Substitutions in a nanobody against a nucleotidyltransferase domain protein

The target is a polymerase beta nucleotidyltransferase domain-containing protein from Thermoanaerobacterales.

Target sequence: MNAAMIIREKKRNNLIDIGKKYSEIISNVLHPMCAIIIGSVARGDFNDSSDIDVILISDKIPINYKERMKLLYDYVFDAIEPKGYNTEEFKKLYFKNNPISIEAIEKGIVIYDDGIWDKLKKDILSGYVGEIQ

Starting nanobody, numbered sequentially along the chain: EVQLLESGGGEVQPGGSLRLSCAASGFTVDKVTMSWYRQAPGKQREWVSVINLFGFTRYAESVKGRFTISRDNAKNTLYLQMSSLRAEDTAVYYCTSRLRYGEYSPDARKYWGQGTLVTVKP

Predicted starting complex, target first:
Amino acid sequence: MNAAMIIREKKRNNLIDIGKKYSEIISNVLHPMCAIIIGSVARGDFNDSSDIDVILISDKIPINYKERMKLLYDYVFDAIEPKGYNTEEFKKLYFKNNPISIEAIEKGIVIYDDGIWDKLKKDILSGYVGEIQ
Amino acid sequence: EVQLLESGGGEVQPGGSLRLSCAASGFTVDKVTMSWYRQAPGKQREWVSVINLFGFTRYAESVKGRFTISRDNAKNTLYLQMSSLRAEDTAVYYCTSRLRYGEYSPDARKYWGQGTLVTVKP
Repeated sequence: MNAAMIIREKKRNNLIDIGKKYSEIISNVLHPMCAIIIGSVARGDFNDSSDIDVILISDKIPINYKERMKLLYDYVFDAIEPKGYNTEEFKKLYFKNNPISIEAIEKGIVIYDDGIWDKLKKDILSGYVGEIQ
Repeated sequence: EVQLLESGGGEVQPGGSLRLSCAASGFTVDKVTMSWYRQAPGKQREWVSVINLFGFTRYAESVKGRFTISRDNAKNTLYLQMSSLRAEDTAVYYCTSRLRYGEYSPDARKYWGQGTLVTVKP
């Protein structure tokens, strides 16, 4: 690995670490939760201007959308762009073919997990197979 | 299509104030998350502030208490009110908007203005 590639990998790891720090802080009010990085950081095509897209999944997330966004933004720092869902909302995104849920499952970097992520994926995939009968 | 046009930069003495404007077209400023970034000579571009679609704001630690982000929905314009300016605030300031179909798209394009120069005299 040449020097340019080493520098780029260090930059990616720094962005991931920022996402981890955000997730650790907000988990104090949202556990049990999981957090997944998506977007350019997950794909590796980030630049100096890229957001750090963090998907948060927790059944502790407020149902009221304005209250939810206030909670998520109370902990924002740096280029963090938070997106929050409860487990039923995330399943619904997947069944509607929303790109967020697809990218999180296929290419996401899991940066925090209280043990809910694998079960959630299994529930989603099992539900899709059940439709085909 | 989408355009972001910054204005309001200039030269100012230490301790002075400026208000930056970012006129937006092609979308409505209160429907998206918008941010300010800056880039000083020889440095990487850095995040300064953000306002989301509900009006919730956050600031970089270096500017907290001195800068205020806001928007005027009738004029479709984002602002950055800067006060107590210091030499280290000298930079080209950029407004950005992240447009996406649906609320949270991983494919959202980030749009940038051309920037406006703020110079705080030594």

Every structure here is computed, and every verdict on binding is a prediction from a modelled interface, not a measurement.

Trial 1 makes p.Pro106Ala in the binder's CDR3 loop. Its expected effect on affinity is negligible. Proline rests against target Ile38, Pro99, Ile100 and Glu103, whereas alanine only grazes target Gly39, Arg43 and Glu103. The ring's packing seems dispensable, and the starting design remains the running best.

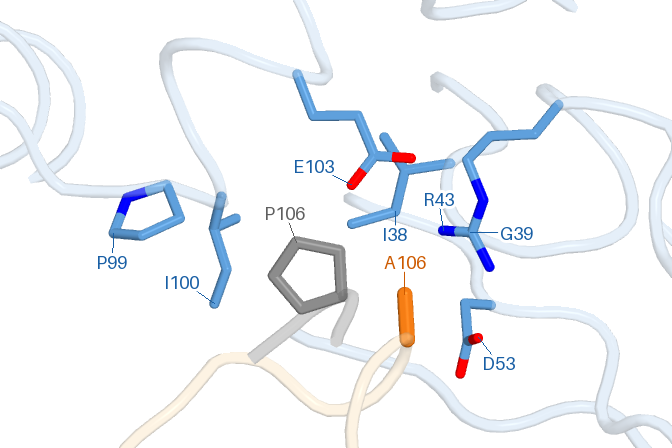
The p.Pro106Ala site, with the old side chain gray, the new one orange, and target residues including Ile38, Pro99 and Glu103 blue. These views use one predicted model apiece and draw its polar contacts as dashes; a bond that most other predictions lack is treated as absent in the text.

Trial 2 makes p.Pro106Val. Should it be adopted, the target is predicted to be held about equally tightly. Valine covers much the same hydrophobic patch as proline: target Ile38, Pro99 and Ile100. The substitution is not kept.

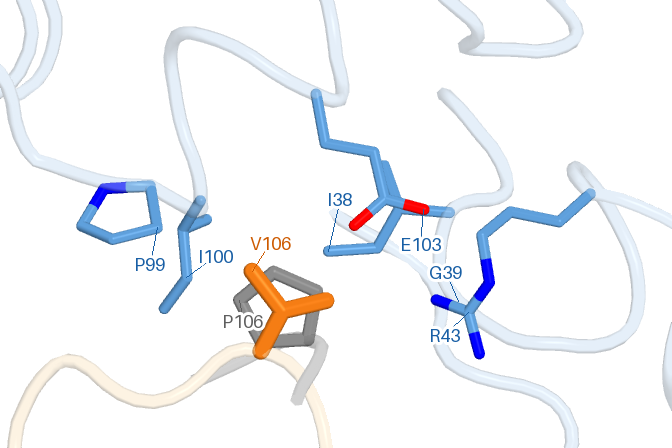
The p.Pro106Val site with target Ile38, Pro99 and Ile100.

Trial 3 combines p.Thr33Val in CDR1, p.Leu53Glu in CDR2 and p.Pro106Val. Swapped into the running best, they boost predicted binding, and all are carried forward. Val33, like threonine, only brushes target Tyr73 and Glu81. Glu53 lightly touches target Tyr65, where leucine had no lasting contact, and Val106 keeps proline's partners. Binder Arg98 also gains a salt bridge to target Glu81. Val106 alone was neutral, and no single substitution can take the credit.

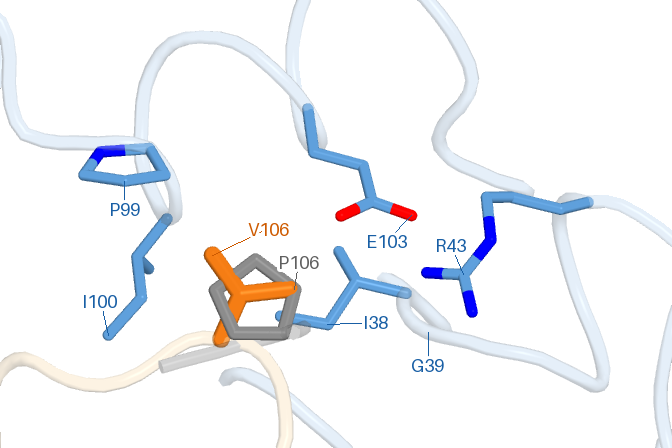
The p.Pro106Val site in trial 3 with target Ile38, Pro99, Ile100 and Glu103.

Trial 4 makes p.Phe54Leu in CDR2. Its predicted effect on affinity is beneficial, and it joins the running best. Either side chain lies against target helix residues Tyr65, Lys66 and Met69. Elsewhere, binder Arg100 gains a salt bridge to target Asp53, while binder Val50 leaves target Tyr73. The smaller leucine may fit the helix surface more comfortably than a rigid ring.

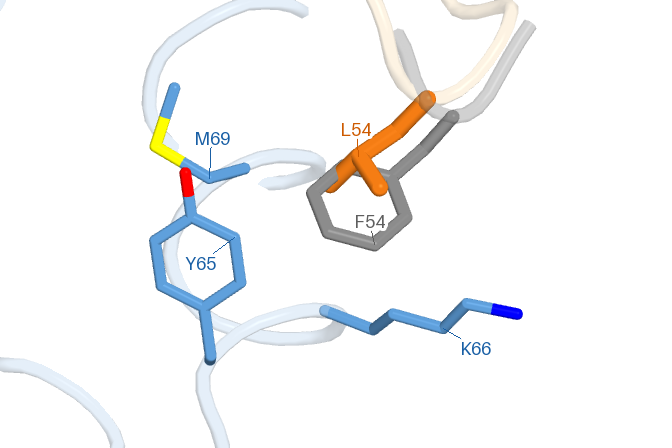
The p.Phe54Leu site with target Tyr65, Lys66 and Met69.

Trial 5 makes p.Lys110Asp in CDR3. Should it be adopted, the target is expected to be held far more weakly, so lysine stays. Lys110 hydrogen-bonds to the backbone of target Ser49 and pairs with target Asp51. Aspartate gives up these bonds and sets one negative charge beside another, which probably repels. Binder Asp107 also loses its salt bridge to target Arg43.

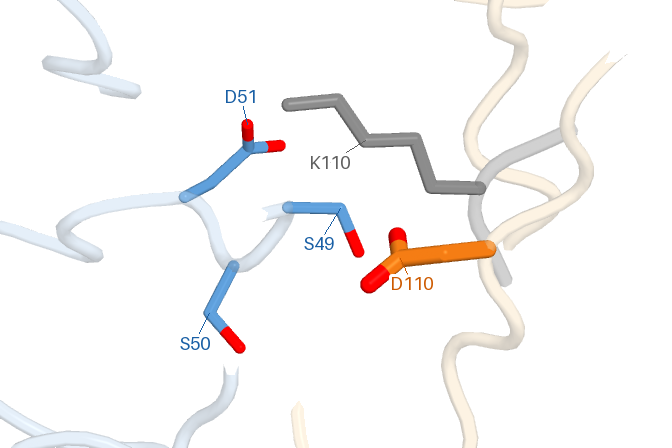
The p.Lys110Asp site with target Ser49, Ser50 and Asp51.

Trial 6 makes p.Asn52Leu in CDR2. Swapped into the running best, it severely impairs predicted binding and is dropped. Asn52 sits against target Tyr73, but the variant cannot be placed reliably on the target. Asparagine's compact shape or polarity may matter, though there are no new contacts to confirm this.

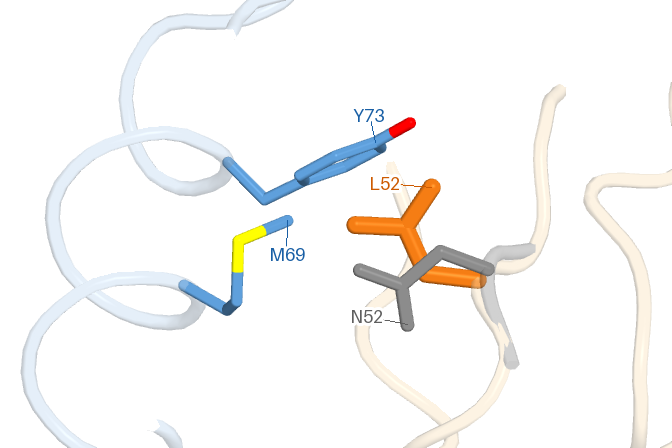
The p.Asn52Leu variant laid onto the earlier design's pose, with target Met69 and Tyr73.

Trial 7 makes p.Phe56Val in CDR2. Its computed effect on affinity is detrimental, so phenylalanine stays. The ring spans target Met69, Lys70 and Tyr73, while valine no longer reaches Met69. Binder Leu54 and Arg58 also lose their packing with target Tyr65 and Val76, respectively. Valine appears too short to cover this stretch of helix.

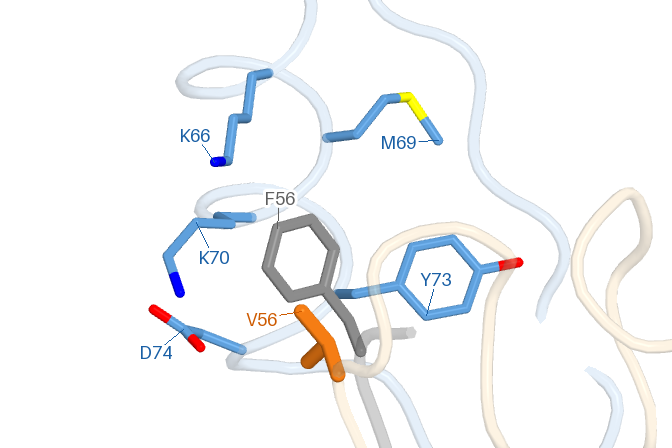
The p.Phe56Val site with target Met69, Lys70 and Tyr73.

Trial 8 makes p.Arg98His in CDR3. Should it be adopted, the modelled hold on the target will be far weaker, so it is set aside. Arg98 forms salt bridges with target Asp51 and Glu81, whereas histidine only hydrogen-bonds to Asp51. Shorter and mostly uncharged, histidine is probably a poor partner for this acidic patch.

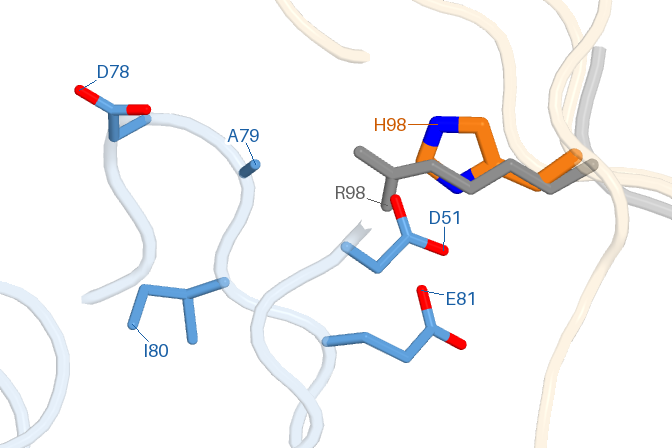
The p.Arg98His site with target Asp51 and Glu81.

Trial 9 makes p.Asn52Arg. Placed in the running best, it greatly weakens predicted binding and is discarded. Asparagine's contact with target Tyr73 gives way to a complex with no trustworthy arrangement. Since hydrophobic leucine and charged arginine fare alike, added bulk is a plausible, unproven cause.

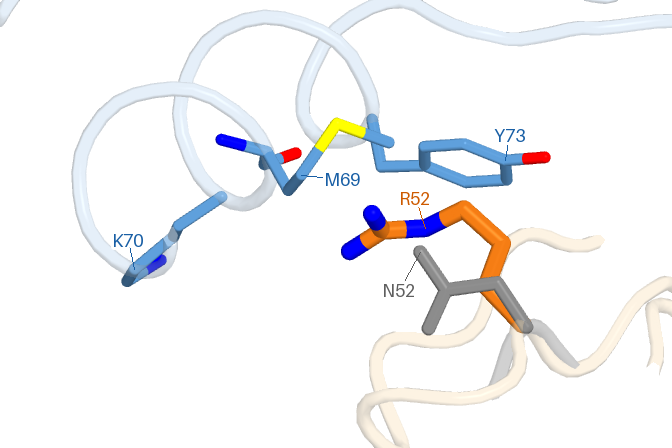
The p.Asn52Arg variant laid onto the earlier design's pose, with target Met69, Lys70 and Tyr73.

Trial 10 makes p.Gly102Asn in CDR3. Its expected effect on affinity is beneficial, and it is carried forward. Neither residue touches the target consistently, although binder Val50 regains its packing with target Tyr73. Replacing glycine may restrain the loop, but direct contacts do not explain the gain.

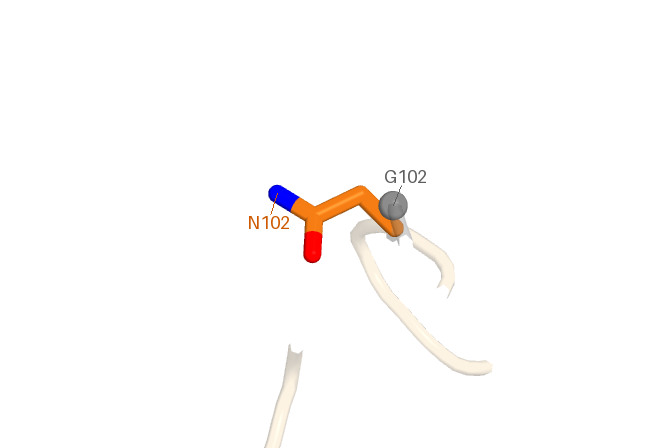
The p.Gly102Asn site, with no target residue near enough to draw.

Trial 11 makes p.Asp107Leu in CDR3. Should it be adopted, the target is predicted to be held much more weakly, so aspartate stays. Asp107 lies against target Gly39, hydrogen-bonds to the backbone of target Ser40 and forms a salt bridge with target Arg43. Leucine merely skims Arg43. Those polar bonds apparently outweigh any repulsion from nearby target Asp53.

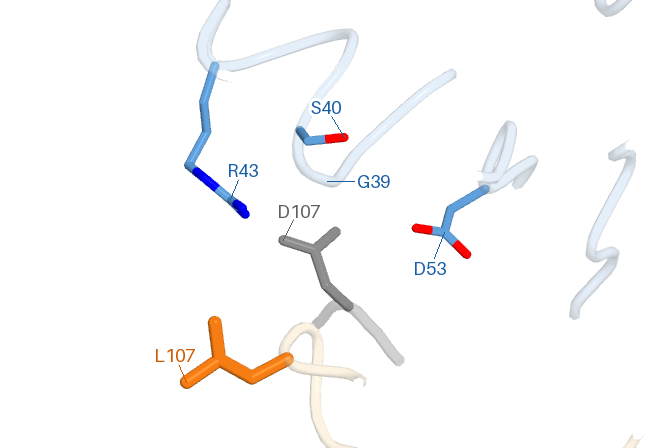
The p.Asp107Leu site with target Gly39, Ser40, Arg43 and Asp53.

Trial 12 combines p.Val33Arg, p.Arg98Lys and p.Val106Ser. Swapped into the running best, they sharply impair computed binding, and none is kept. Where valine made only glancing contact, Arg33 hydrogen-bonds to target Tyr73 and the backbone of target Ile80. Lys98 retains arginine's salt bridges and also pairs with target Asp53. Ser106 trades packing for a hydrogen bond to target Glu103, and binder Asp107 loses its bond to target Ser40. New polar contacts may not repay the cost of shedding water, but the contacts identify no clear culprit.

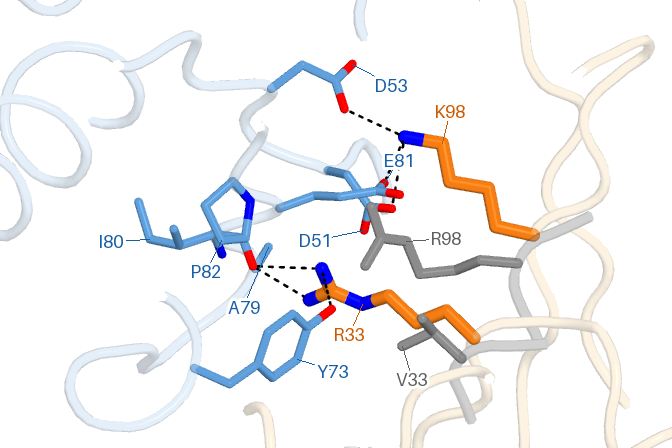
The p.Arg98Lys and p.Val33Arg sites with target Asp51, Asp53, Tyr73 and Glu81.

Trial 13 makes p.Glu53Arg in CDR2. Its predicted effect on affinity is strongly detrimental, so glutamate stays. Either residue only grazes target Tyr65, which does not explain so large a loss. The cause may be indirect, since binder Val50 leaves target Tyr73 and binder Tyr104 and Val106 change partners.

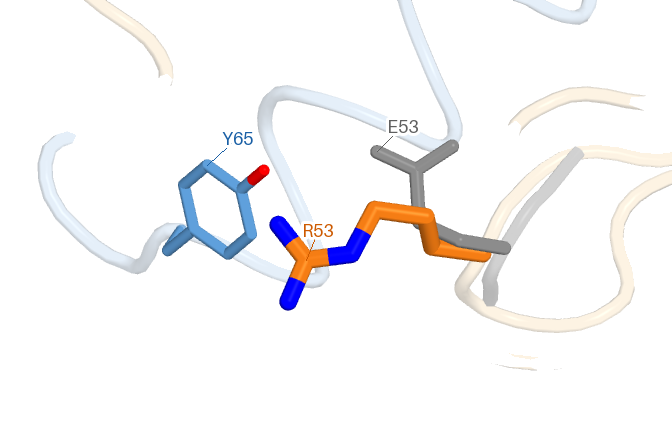
The p.Glu53Arg site with target Tyr65.

Trial 14 makes p.Arg98Asp. Should it be adopted, a far weaker hold on the target is expected, so it is rejected. No dependable model of the complex emerges. Arginine pairs with target Asp51 and Glu81, and an acid in its place would probably be repelled.

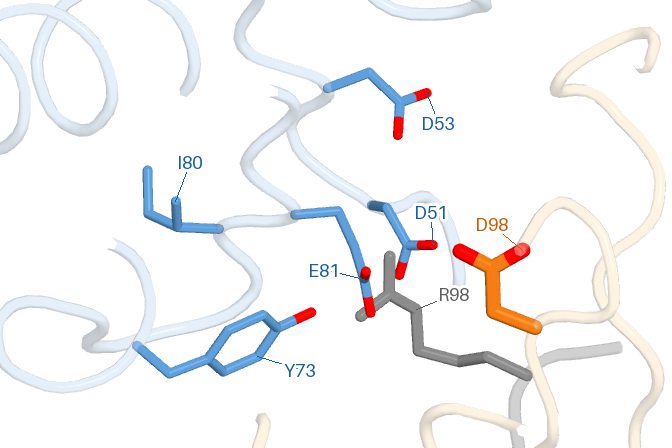
The p.Arg98Asp site with target Asp51, Asp53 and Glu81.

Trial 15 makes p.Arg100Tyr in CDR3. Swapped into the running best, it boosts predicted binding and is kept. Arg100 by now has no stable target partner, whereas tyrosine hydrogen-bonds to target Glu81 and Lys83 and lies along Lys83. A hydroxyl that can both donate and accept hydrogen bonds likely suits these oppositely charged strand residues.

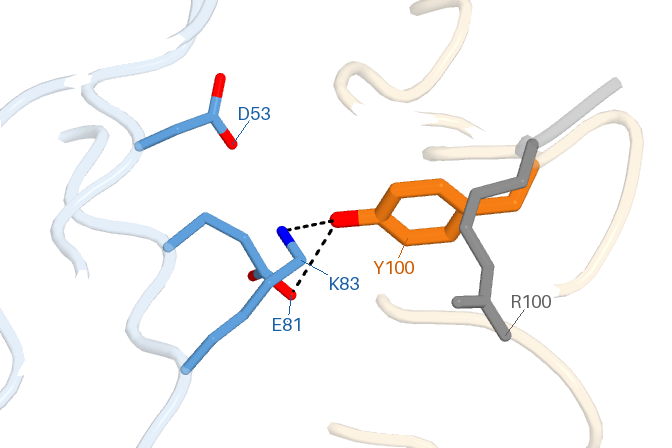
The p.Arg100Tyr site with target Asp53, Glu81 and Lys83.

Trial 16 combines p.Arg98Leu, p.Tyr104Thr and p.Ala108Arg, all in CDR3. Their modelled effect on affinity is strongly detrimental, and none is retained. Leu98 still touches target Asp51 and Glu81 but cannot form salt bridges, and Thr104 loses tyrosine's contact with target Pro99. Arg108, replacing an alanine that hardly meets the target, pairs with target Glu81 but approaches the positive target Lys83. Binder Tyr100 loses its hydrogen bond to that glutamate. Removing the charge at 98 is a likely contributor, though it is not isolated here.

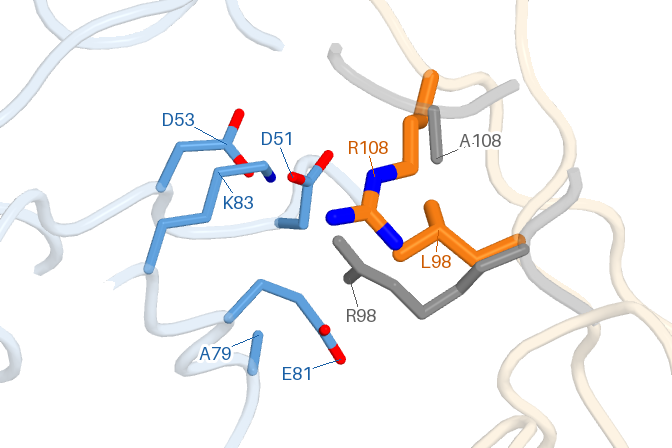
The p.Arg98Leu and p.Ala108Arg sites with target Asp51, Glu81 and Lys83.

Trial 17 makes p.Ala108Tyr. Should it be adopted, the target is predicted to be held more weakly, so alanine stays. Alanine just brushes target Asp51, while tyrosine presses against target Ile38, Gly39, Asp53 and Glu103, hydrogen-bonding to the last. The nanobody shifts, however, and target Glu81 loses its packing with binder Arg98 and its hydrogen bond to binder Tyr100. Making room for the ring seems to cost more than it gains.

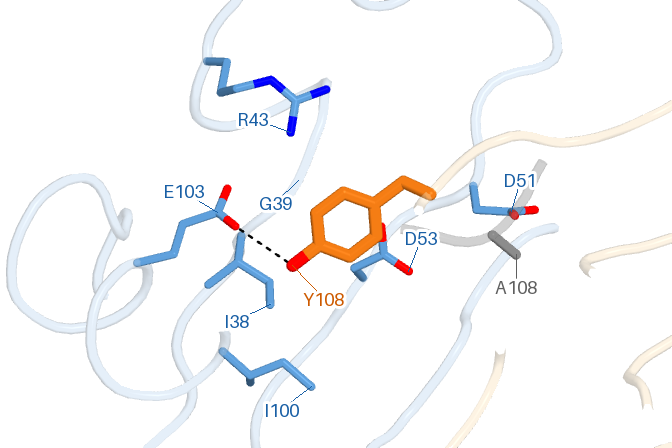
The p.Ala108Tyr site with target Ile38, Gly39, Asp53 and Glu103.

The overall best is the design from trial 15, carrying p.Thr33Val, p.Leu53Glu, p.Phe54Leu, p.Arg100Tyr, p.Gly102Asn and p.Pro106Val. It is predicted to bind far better than the start, and its interface is modelled with confidence.

Final sequence: EVQLLESGGGEVQPGGSLRLSCAASGFTVDKVVMSWYRQAPGKQREWVSVINELGFTRYAESVKGRFTISRDNAKNTLYLQMSSLRAEDTAVYYCTSRLYYNEYSVDARKYWGQGTLVTVKP

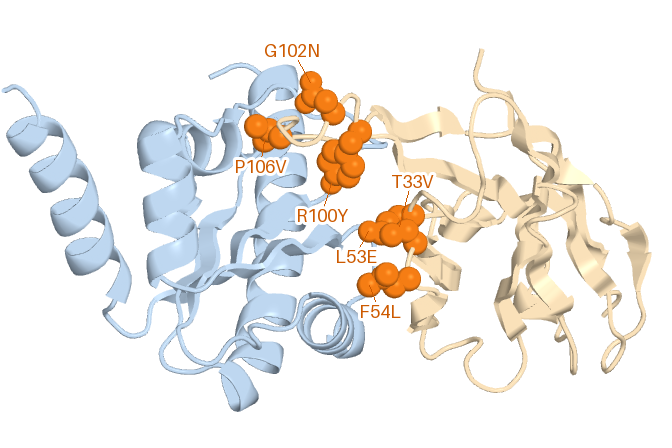
The whole final complex, with the target pale blue, the binder pale orange and side chains that differ from the start as orange spheres.

The predictions favor a binder whose CDR2 covers the target helix around Met69 and Tyr73, with compact asparagine at 52, leucine at 54 and a large hydrophobic residue such as phenylalanine at 56. Binder Trp47, Arg58 and Trp112 also contact the target but were never varied. In CDR3, the predictions favor matched charges: Arg98 for target Asp51 and Glu81, Lys110 for target Asp51, and Asp107 for target Arg43. They also favor a hydrogen-bonding tyrosine at 100, facing target Glu81 and Lys83.

Binder position 106 tolerates proline, alanine or valine, while glutamate is preferred to arginine at 53 and asparagine to glycine at 102, for reasons the contacts leave unclear. The changes to avoid in the binder are removing or reversing the matched charges, replacing Phe56 with a short side chain, and adding bulk at 52 or 108.